# Reviewing a nanobody interface with YjcQ

The target is YjcQ, a protein from Bacillota; the sequence used here may represent a single domain of it. The binder is a nanobody (VHH).

Target sequence: MNDNFKCIYKILRTLEKAMDCPEFDLAQIDHNTLEISKERWARYLEMMADIGYIKGIRVYEDVTGGTVVDNQGIRITLKGLEYLSENTIMQRMYKTAKGIKEITPGL

Starting nanobody: EVQLVESGGGQVETGGSLRLSCQASGSTDSINFEAWFRQRPGKEREFVATIYIKTGKTTYGSSVKGRFTISRDNAKSTVYLQMNSLKPEDTAVYYCYAADFTDDSWGQGTQVTVSS

Modelled complex:
Amino acid sequence: MNDNFKCIYKILRTLEKAMDCPEFDLAQIDHNTLEISKERWARYLEMMADIGYIKGIRVYEDVTGGTVVDNQGIRITLKGLEYLSENTIMQRMYKTAKGIKEITPGL
Amino acid sequence: EVQLVESGGGQVETGGSLRLSCQASGSTDSINFEAWFRQRPGKEREFVATIYIKTGKTTYGSSVKGRFTISRDNAKSTVYLQMNSLKPEDTAVYYCYAADFTDDSWGQGTQVTVSS
């Protein structure tokens, strides 16, 4: 998995795991935590919002030309969950090939 | 991978207090947030409280807000749930939960019983 989709996967997995928790704290997946530039991070969020993987986030440039990430209650969508489901299947196939027993989700 | 071990459950009278502990071990530096959930008899598992590690921000379920407090000792990788003004409806198995970017972990659960 290349670095772009690895970051996207981390963002979506964290949001999915926090689905039962109210008021997700964006700092947990910010550019410092992910160890990427702010501009790259904002681009990932914008792309995921545009394609409908997440909602409750707005990315724009302010009057000074600075990039703003406005958190209006970021959350994962059903489309984002479908993306994770496809990647979870691939992860299970990889773990099985390495001899690691997959214990979810049917357990 | 992270392993979680709860302790501190038990029996207490209505109006009493208990403090639950959850010790994390393993890859604890990567944890994004920790939470407490509970399962009351005949009910589905429900959210109790969350602590977000980077900021210390906490959130609570409506039925426990004002009575329960979640906190974390970062040096010990231990999260606590201080439960005050306990009611019989707080009787449940309490589960500790931790998540990082890729994985999550559940504790085994600890029983809390609040007598009338």

Numbering is sequential along each chain and follows no antibody scheme. The site on YjcQ has a loop, D20 to D25, at its center. Helical residues flank it: K10, R13, T14, K17 and A18 before the loop, and A27, Q28, I29, T33 and L34 after it. The starting nanobody meets the site with all three CDRs and with framework residues F37 and F47.

None of these nanobodies has been made or assayed, so all structures and binding effects are predictions. Each variant is built on, and compared with, the running best, initially the starting nanobody.

## 1. Y52H+T102P

In CDR2, Y52 hydrogen-bonds to the backbone of target P22 and lies against E23, F24, D25 and Q28. In CDR3, the backbone of T102 bonds to target R13. The pair of substitutions is predicted to diminish binding sharply, and no reliable bound arrangement emerges. Histidine offers a smaller ring, while proline restricts the backbone and removes its amide hydrogen, so either could be responsible.

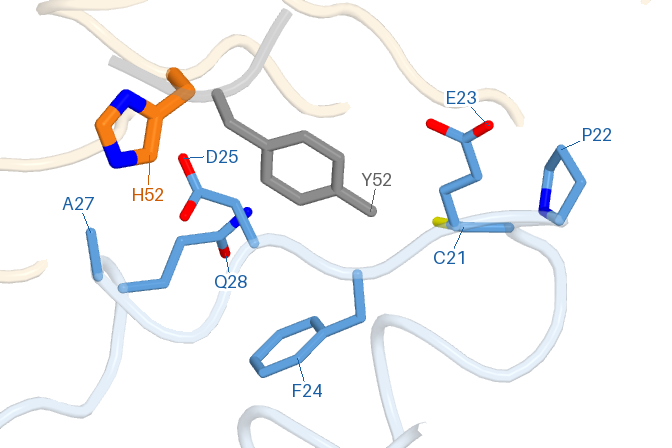
Y52H beside target P22, E23, F24, D25 and Q28, with the old side chain in gray, the new one in orange and target residues in blue. These views use one predicted model apiece and draw its polar contacts as dashes; the discussion ignores those that don't recur across predictions.

## 2. Y97A+F101V

Both positions belong to CDR3: Y97 only grazes target K17, whereas F101 rests on target K10, T33 and L34. Shrinking them together is predicted to be severely damaging. The nanobody cannot be placed with confidence. Valine may be too short to span the phenylalanine's patch, and alanine may leave CDR3 less well supported.

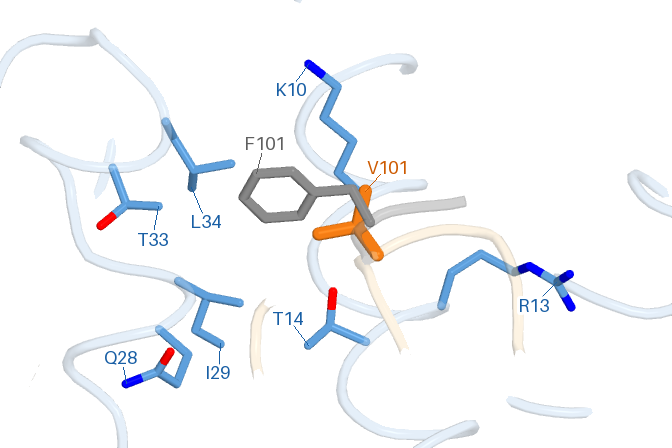
F101V, overlaid on the earlier design's pose, near target K10, T33 and L34.

## 3. T50I+Y97L

T50 of CDR2 sits against target C21, and Y97 lies at the fringe of target K17. This variant is predicted to diminish binding greatly, leaving its position on the target uncertain. Isoleucine replaces a hydroxyl with extra hydrocarbon and might crowd the target loop, although the loss of the Y97 ring could matter as much.

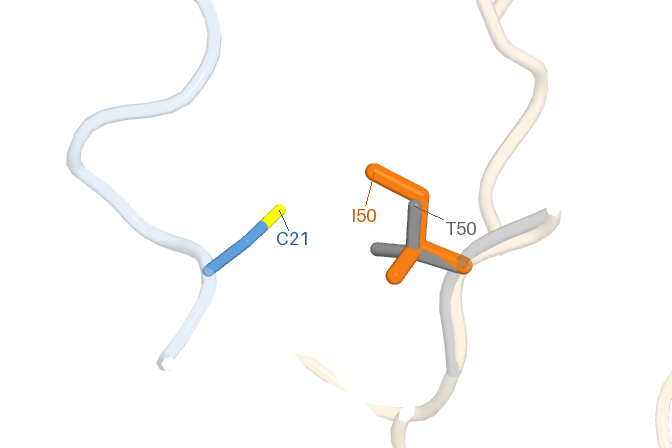
T50I next to target C21.

## 4. F101D

A single substitution puts aspartate in place of the ring that contacts target K10, T33 and L34. It is predicted to be highly damaging, with no dependable model of the complex. Although target K10 is positively charged, the patch probably favors a broad nonpolar partner for the leucine and the lysine's aliphatic stem. A short carboxylate covers little of that surface and is costly to remove from water.

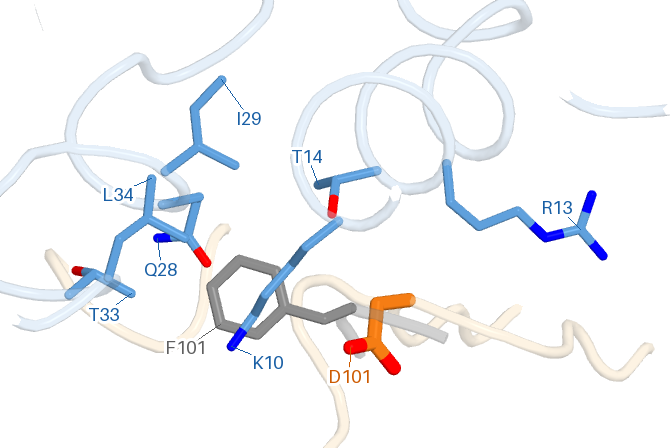
F101D among target K10, R13, I29, T33 and L34.

## 5. T59P+Y97I

T59, at the end of CDR2, leans on target P22, while Y97 has only its marginal contact with target K17. Binding is predicted to diminish steeply, and the docking is unresolved. Proline may disturb the strand that carries position 59. However, all three variants that replace Y97 fare badly, so a structural role for that tyrosine is also plausible, though none isolates it.

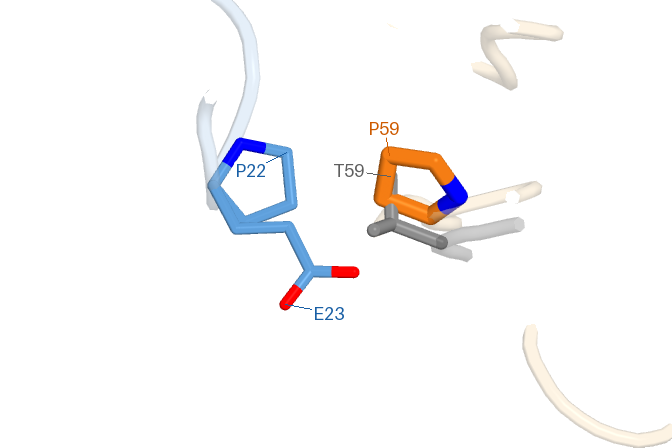
T59P alongside target P22 and E23.

## 6. Y52D+T102D

Aspartates replace Y52, which covers the target loop and Q28, and T102, whose backbone bonds to target R13. The combination is predicted to be very damaging and yields no trustworthy complex. One likely cost is exchanging an aromatic surface for a negative charge close to target E23 and D25. The share due to T102D is unknown.

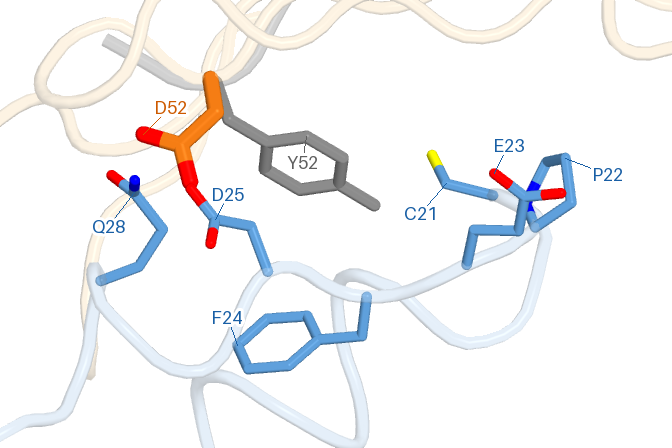
Y52D, superimposed on the earlier design's pose, with target E23, F24, D25 and Q28.

## 7. F33D+T55R

F33 in CDR1 contacts target K17, A18 and C21, and T55 in CDR2 hydrogen-bonds to target D25. Together these substitutions are predicted to diminish binding drastically. No convincing placement results, even though each new charge is opposite to that of a nearby target residue. The ring's packing or the threonine's short-range bond may matter more than charge matching.

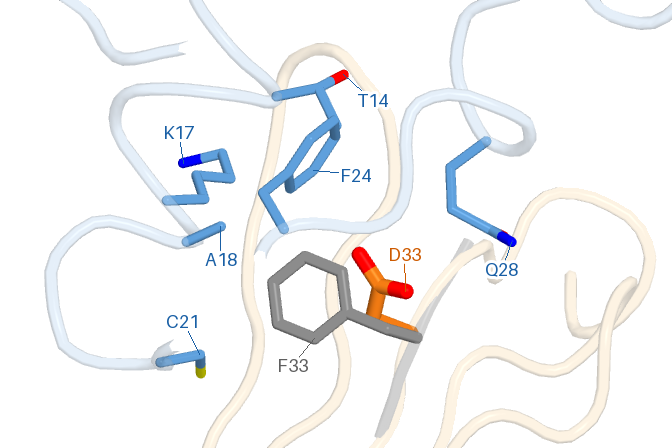
F33D, laid over the earlier design's pose, facing target K17, A18 and C21.

## 8. Y52F

This substitution removes only the hydroxyl from Y52, the residue bonded to the backbone of target P22. It is predicted to be tolerated, with binding about level, and the running best stays unchanged. F52 keeps target F24, D25 and Q28 but gives up P22 and E23, while binder F33 loses touch with target C21. The ring therefore seems to be the useful part of this residue.

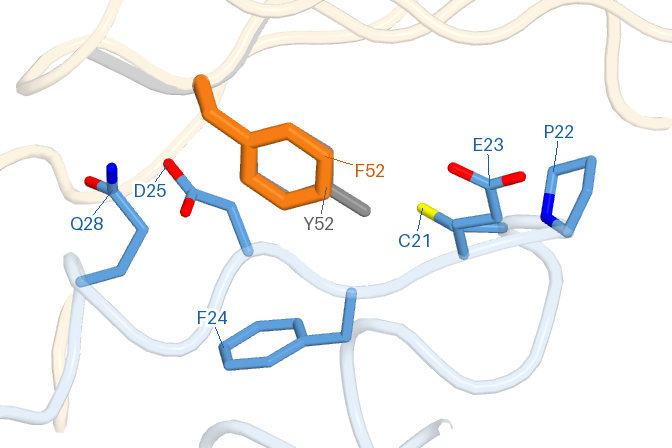
Y52F against target P22, F24, D25 and Q28.

## 9. Y52F+K57R

The same ring substitution is paired with a change at K57 in CDR2, which forms a salt bridge with target E23 and bonds to its backbone. The variant is predicted to diminish binding. F52 and F33 behave as in variant 8, but R57 leaves E23 and merely brushes target D25. Since Y52F alone is neutral, the cost points to arginine, whose bulkier head may fit poorly beside this loop.

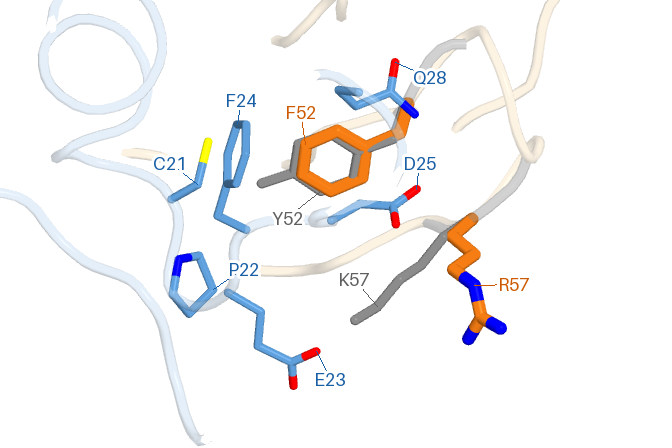
Y52F+K57R along target P22, E23, F24 and D25.

## 10. I53S

I53 in CDR2 makes only glancing contact with target Q28. Serine here is predicted to boost binding, and the variant becomes the running best. S53 forms a hydrogen bond with Q28. The gain probably comes from giving the glutamine a polar partner in place of a hydrophobic group that had little to rest on.

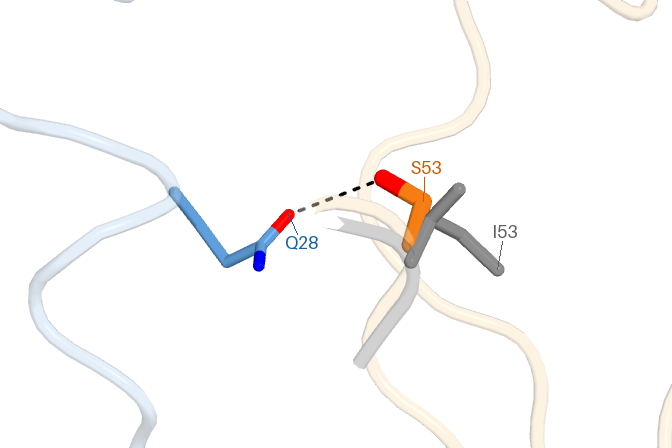
I53S beside target Q28.

## 11. T50M+K57R

With S53 carried forward, the substitutions fall on T50, next to target C21, and K57, still paired with target E23. They are predicted to be strongly damaging, and the bound geometry is uncertain. Arginine is already suspect from variant 9, and methionine may be too long for the space at C21.

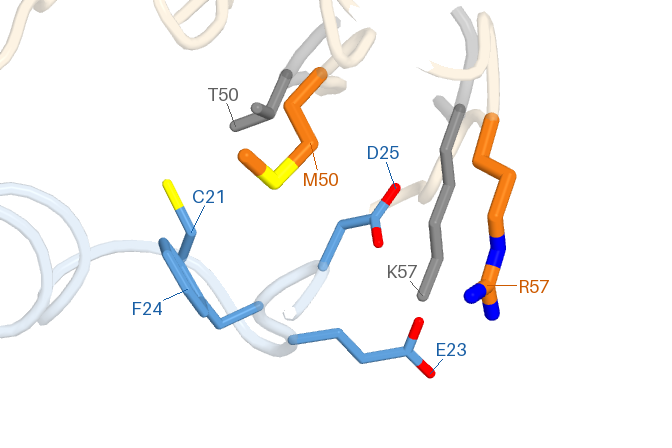
T50M+K57R near target C21, E23 and D25.

## 12. T50I+K57R

The same partners of target C21 and E23 now become isoleucine and arginine. Binding is predicted to diminish by a wide margin. I50 still meets C21, but binder F33 no longer does, and R57 moves its salt bridge to target D25. New contacts from binder Y52, K54 and F101 to target E23, Q28 and I29, respectively, do not compensate. Every enlargement of position 50 accompanies a large loss, which suggests limited room, though a second substitution is always present.

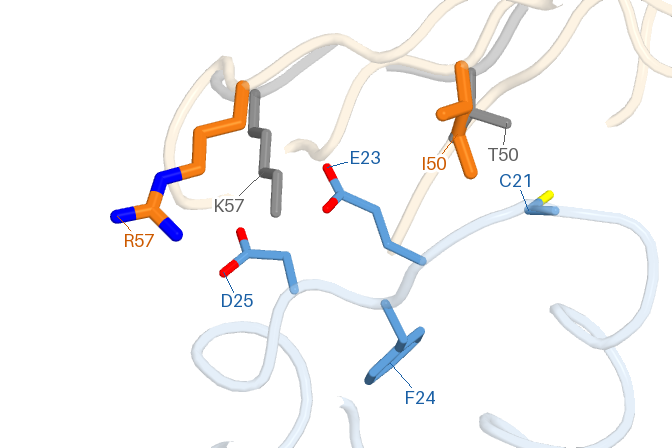
T50I+K57R with target C21, E23, F24 and D25.

## 13. S53V

Valine replaces the serine that hydrogen-bonds to target Q28. The change is predicted to be damaging, so S53 stays. Like the original isoleucine, V53 scarcely reaches Q28, and a new bond to that residue from the backbone of binder K54 does not make up the difference. This supports the idea that position 53 benefits from a polar side chain.

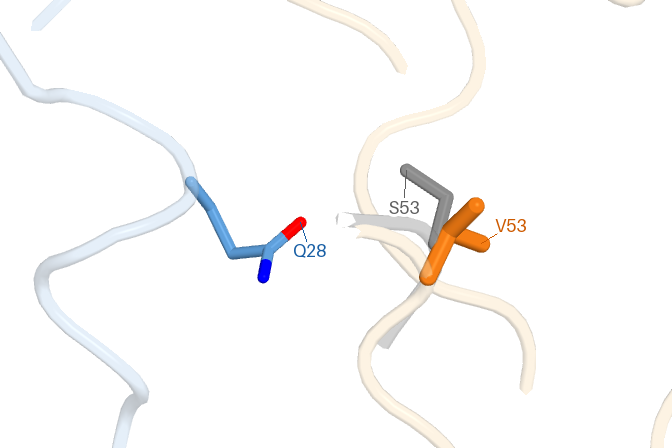
S53V next to target Q28.

## 14. Y52F+D100T

In the running best, Y52 lies on target F24, D25 and Q28 without its earlier bond to P22. D100 in CDR3 skims target T14 and K17. The pair is predicted to be advantageous, and both substitutions join S53 in the running best.

F52 and T100 keep their predecessors' contacts, so the differences lie elsewhere. The backbones of binder K54 and T102 gain bonds to target Q28 and K17, respectively. Binder K57 gives up its bond and salt bridge to target E23 and settles against D25, while binder F33 loses target C21. The earlier neutrality of Y52F hints that D100T contributes, but the background has changed, and the contacts offer no clear explanation.

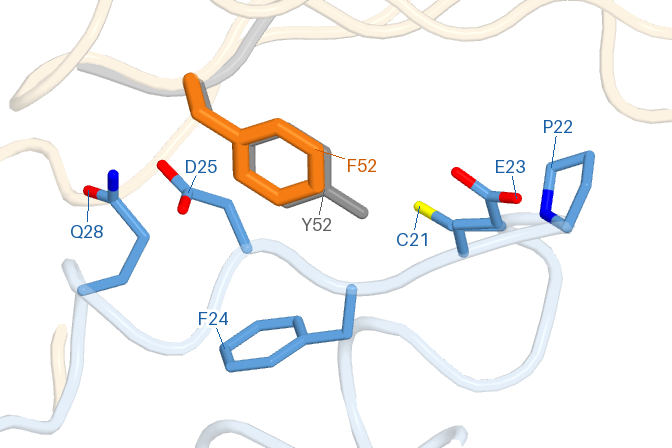
Y52F near target F24, D25 and Q28.

## 15. S53N

S53, hydrogen-bonded to target Q28, becomes the somewhat larger asparagine. This is predicted to be tolerated, with no real change in binding, and the running best keeps serine. N53 bonds to Q28 through its own backbone, and binder D104 gains a salt bridge with target K17. Both polar residues tried here thus engage Q28, which may be why they suit the position.

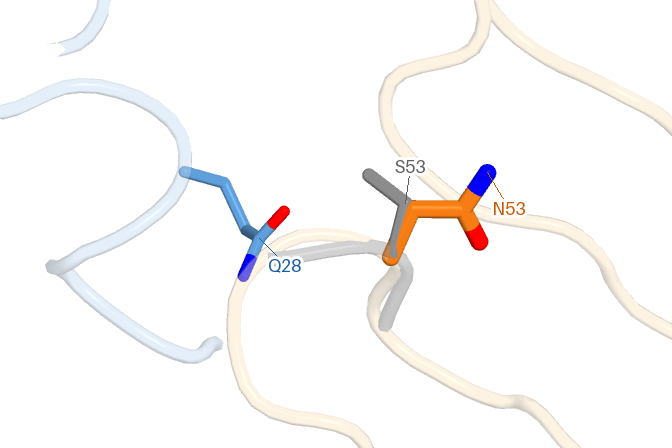
S53N facing target Q28.

## 16. N32D

N32 in CDR1 lightly touches target T14 and Q28, and aspartate adds a charge with almost no change in shape. The substitution is predicted to diminish binding severely. The D32 backbone bonds to Q28, binder F52 reaches target C21, and binder K57 regains its salt bridge with target E23. In CDR3, however, F101 loses target T33 and L34, and T102 loses its bond to target K17. The charge may shift the nanobody toward the target loop at the expense of more valuable helical contacts.

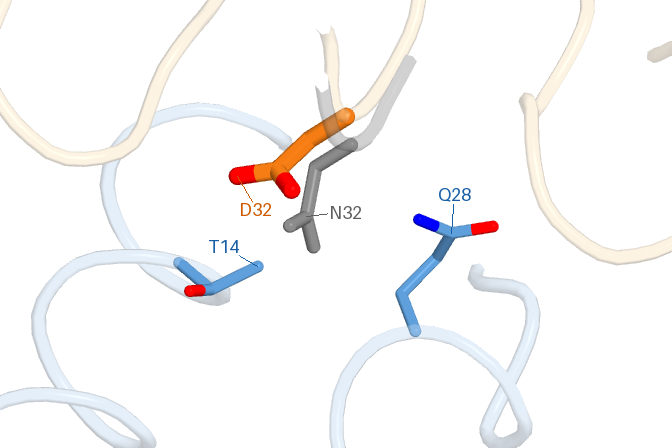
N32D with target T14 and Q28.

## 17. A99R+F101Y

In CDR3, A99 lies against target K17, and F101 covers target K10, T33 and L34. Enlarging both is predicted to be heavily damaging, and no credible binding mode is found. Arginine would bring a positive charge up to K17, while tyrosine would push a hydroxyl toward a largely nonpolar patch. Either could account for the loss.

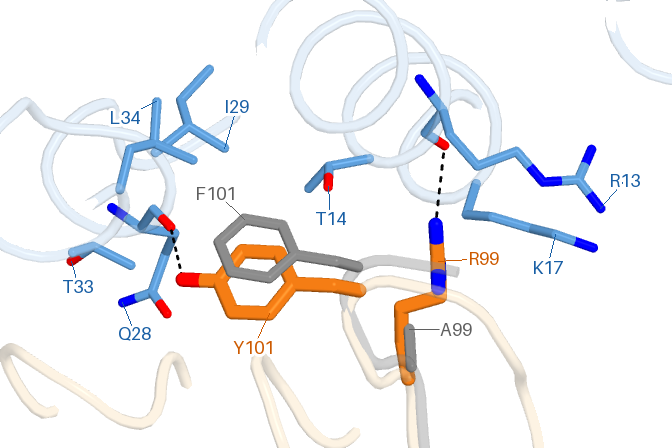
A99R+F101Y among target R13, K17, T33 and L34.

## 18. A99V+D103N

A99 contacts target K17, which D103, farther along CDR3, only just reaches. These substitutions are predicted to boost binding, giving a new running best. V99 stays on K17, and N103 sits at the edge of target R13. That arginine gains hydrogen bonds from the backbones of binder T100 and F101 and a salt bridge with binder D104, while the bond from binder T102 to K17 disappears. Modest added bulk, removal of a charge, or both may help CDR3 settle around R13.

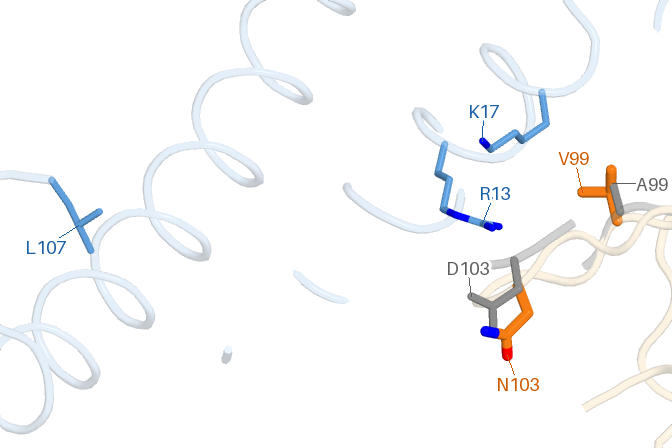
A99V+D103N beside target R13 and K17.

## The resulting design and what YjcQ favors

Variant 18 is the best overall. It carries Y52F+I53S+A99V+D100T+D103N, has a confidently modelled interface, and is predicted to bind far better than the starting nanobody.

Final nanobody: EVQLVESGGGQVETGGSLRLSCQASGSTDSINFEAWFRQRPGKEREFVATIFSKTGKTTYGSSVKGRFTISRDNAKSTVYLQMNSLKPEDTAVYYCYAVTFTNDSWGQGTQVTVSS

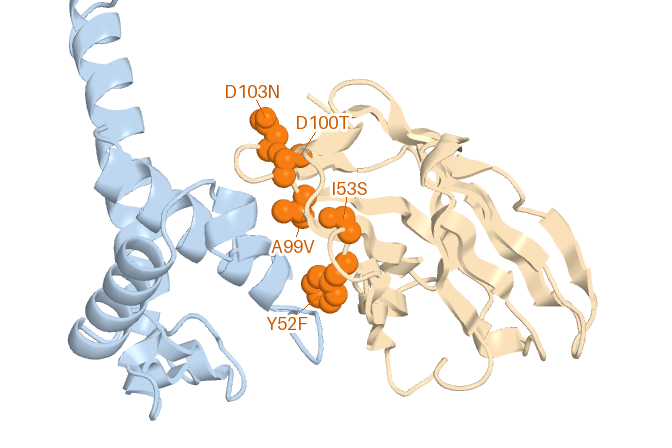
The whole final complex, with YjcQ in pale blue, the nanobody in pale orange and the side chains that differ from the start as orange spheres.

The predictions favor aromatic rings at the main packing sites: binder F101 on target K10, T33 and L34, and phenylalanine or tyrosine at binder position 52 on target F24, D25 and Q28. Binder F33 on target K17 and A18 probably belongs with them. Framework F37 and F47 together cover target D20 to P22, but no variant probes them.

Around target Q28, the preference is for a small polar residue at binder position 53, either serine or asparagine, and for neutral N32, which bonds to the Q28 backbone in the final model. Along the target loop, binder T50, T55 and T59 provide compact partners for C21, D25 and P22, respectively. In CDR3, the favored combination of V99, T100 and N103 presents backbone groups to target R13, while binder D104 forms salt bridges with both R13 and K17.

The predictions argue most directly against aspartate at binder positions 32 and 101, branched hydrophobic residues at 53, and arginine at 57. Larger residues at 50, replacement of Y97, proline at 59 or 102, and A99R+F101Y also look unfavorable, although that evidence comes only from paired substitutions. An opposite charge nearby on YjcQ is not enough reason to add one to the binder, since every substitution carried forward introduces an uncharged side chain.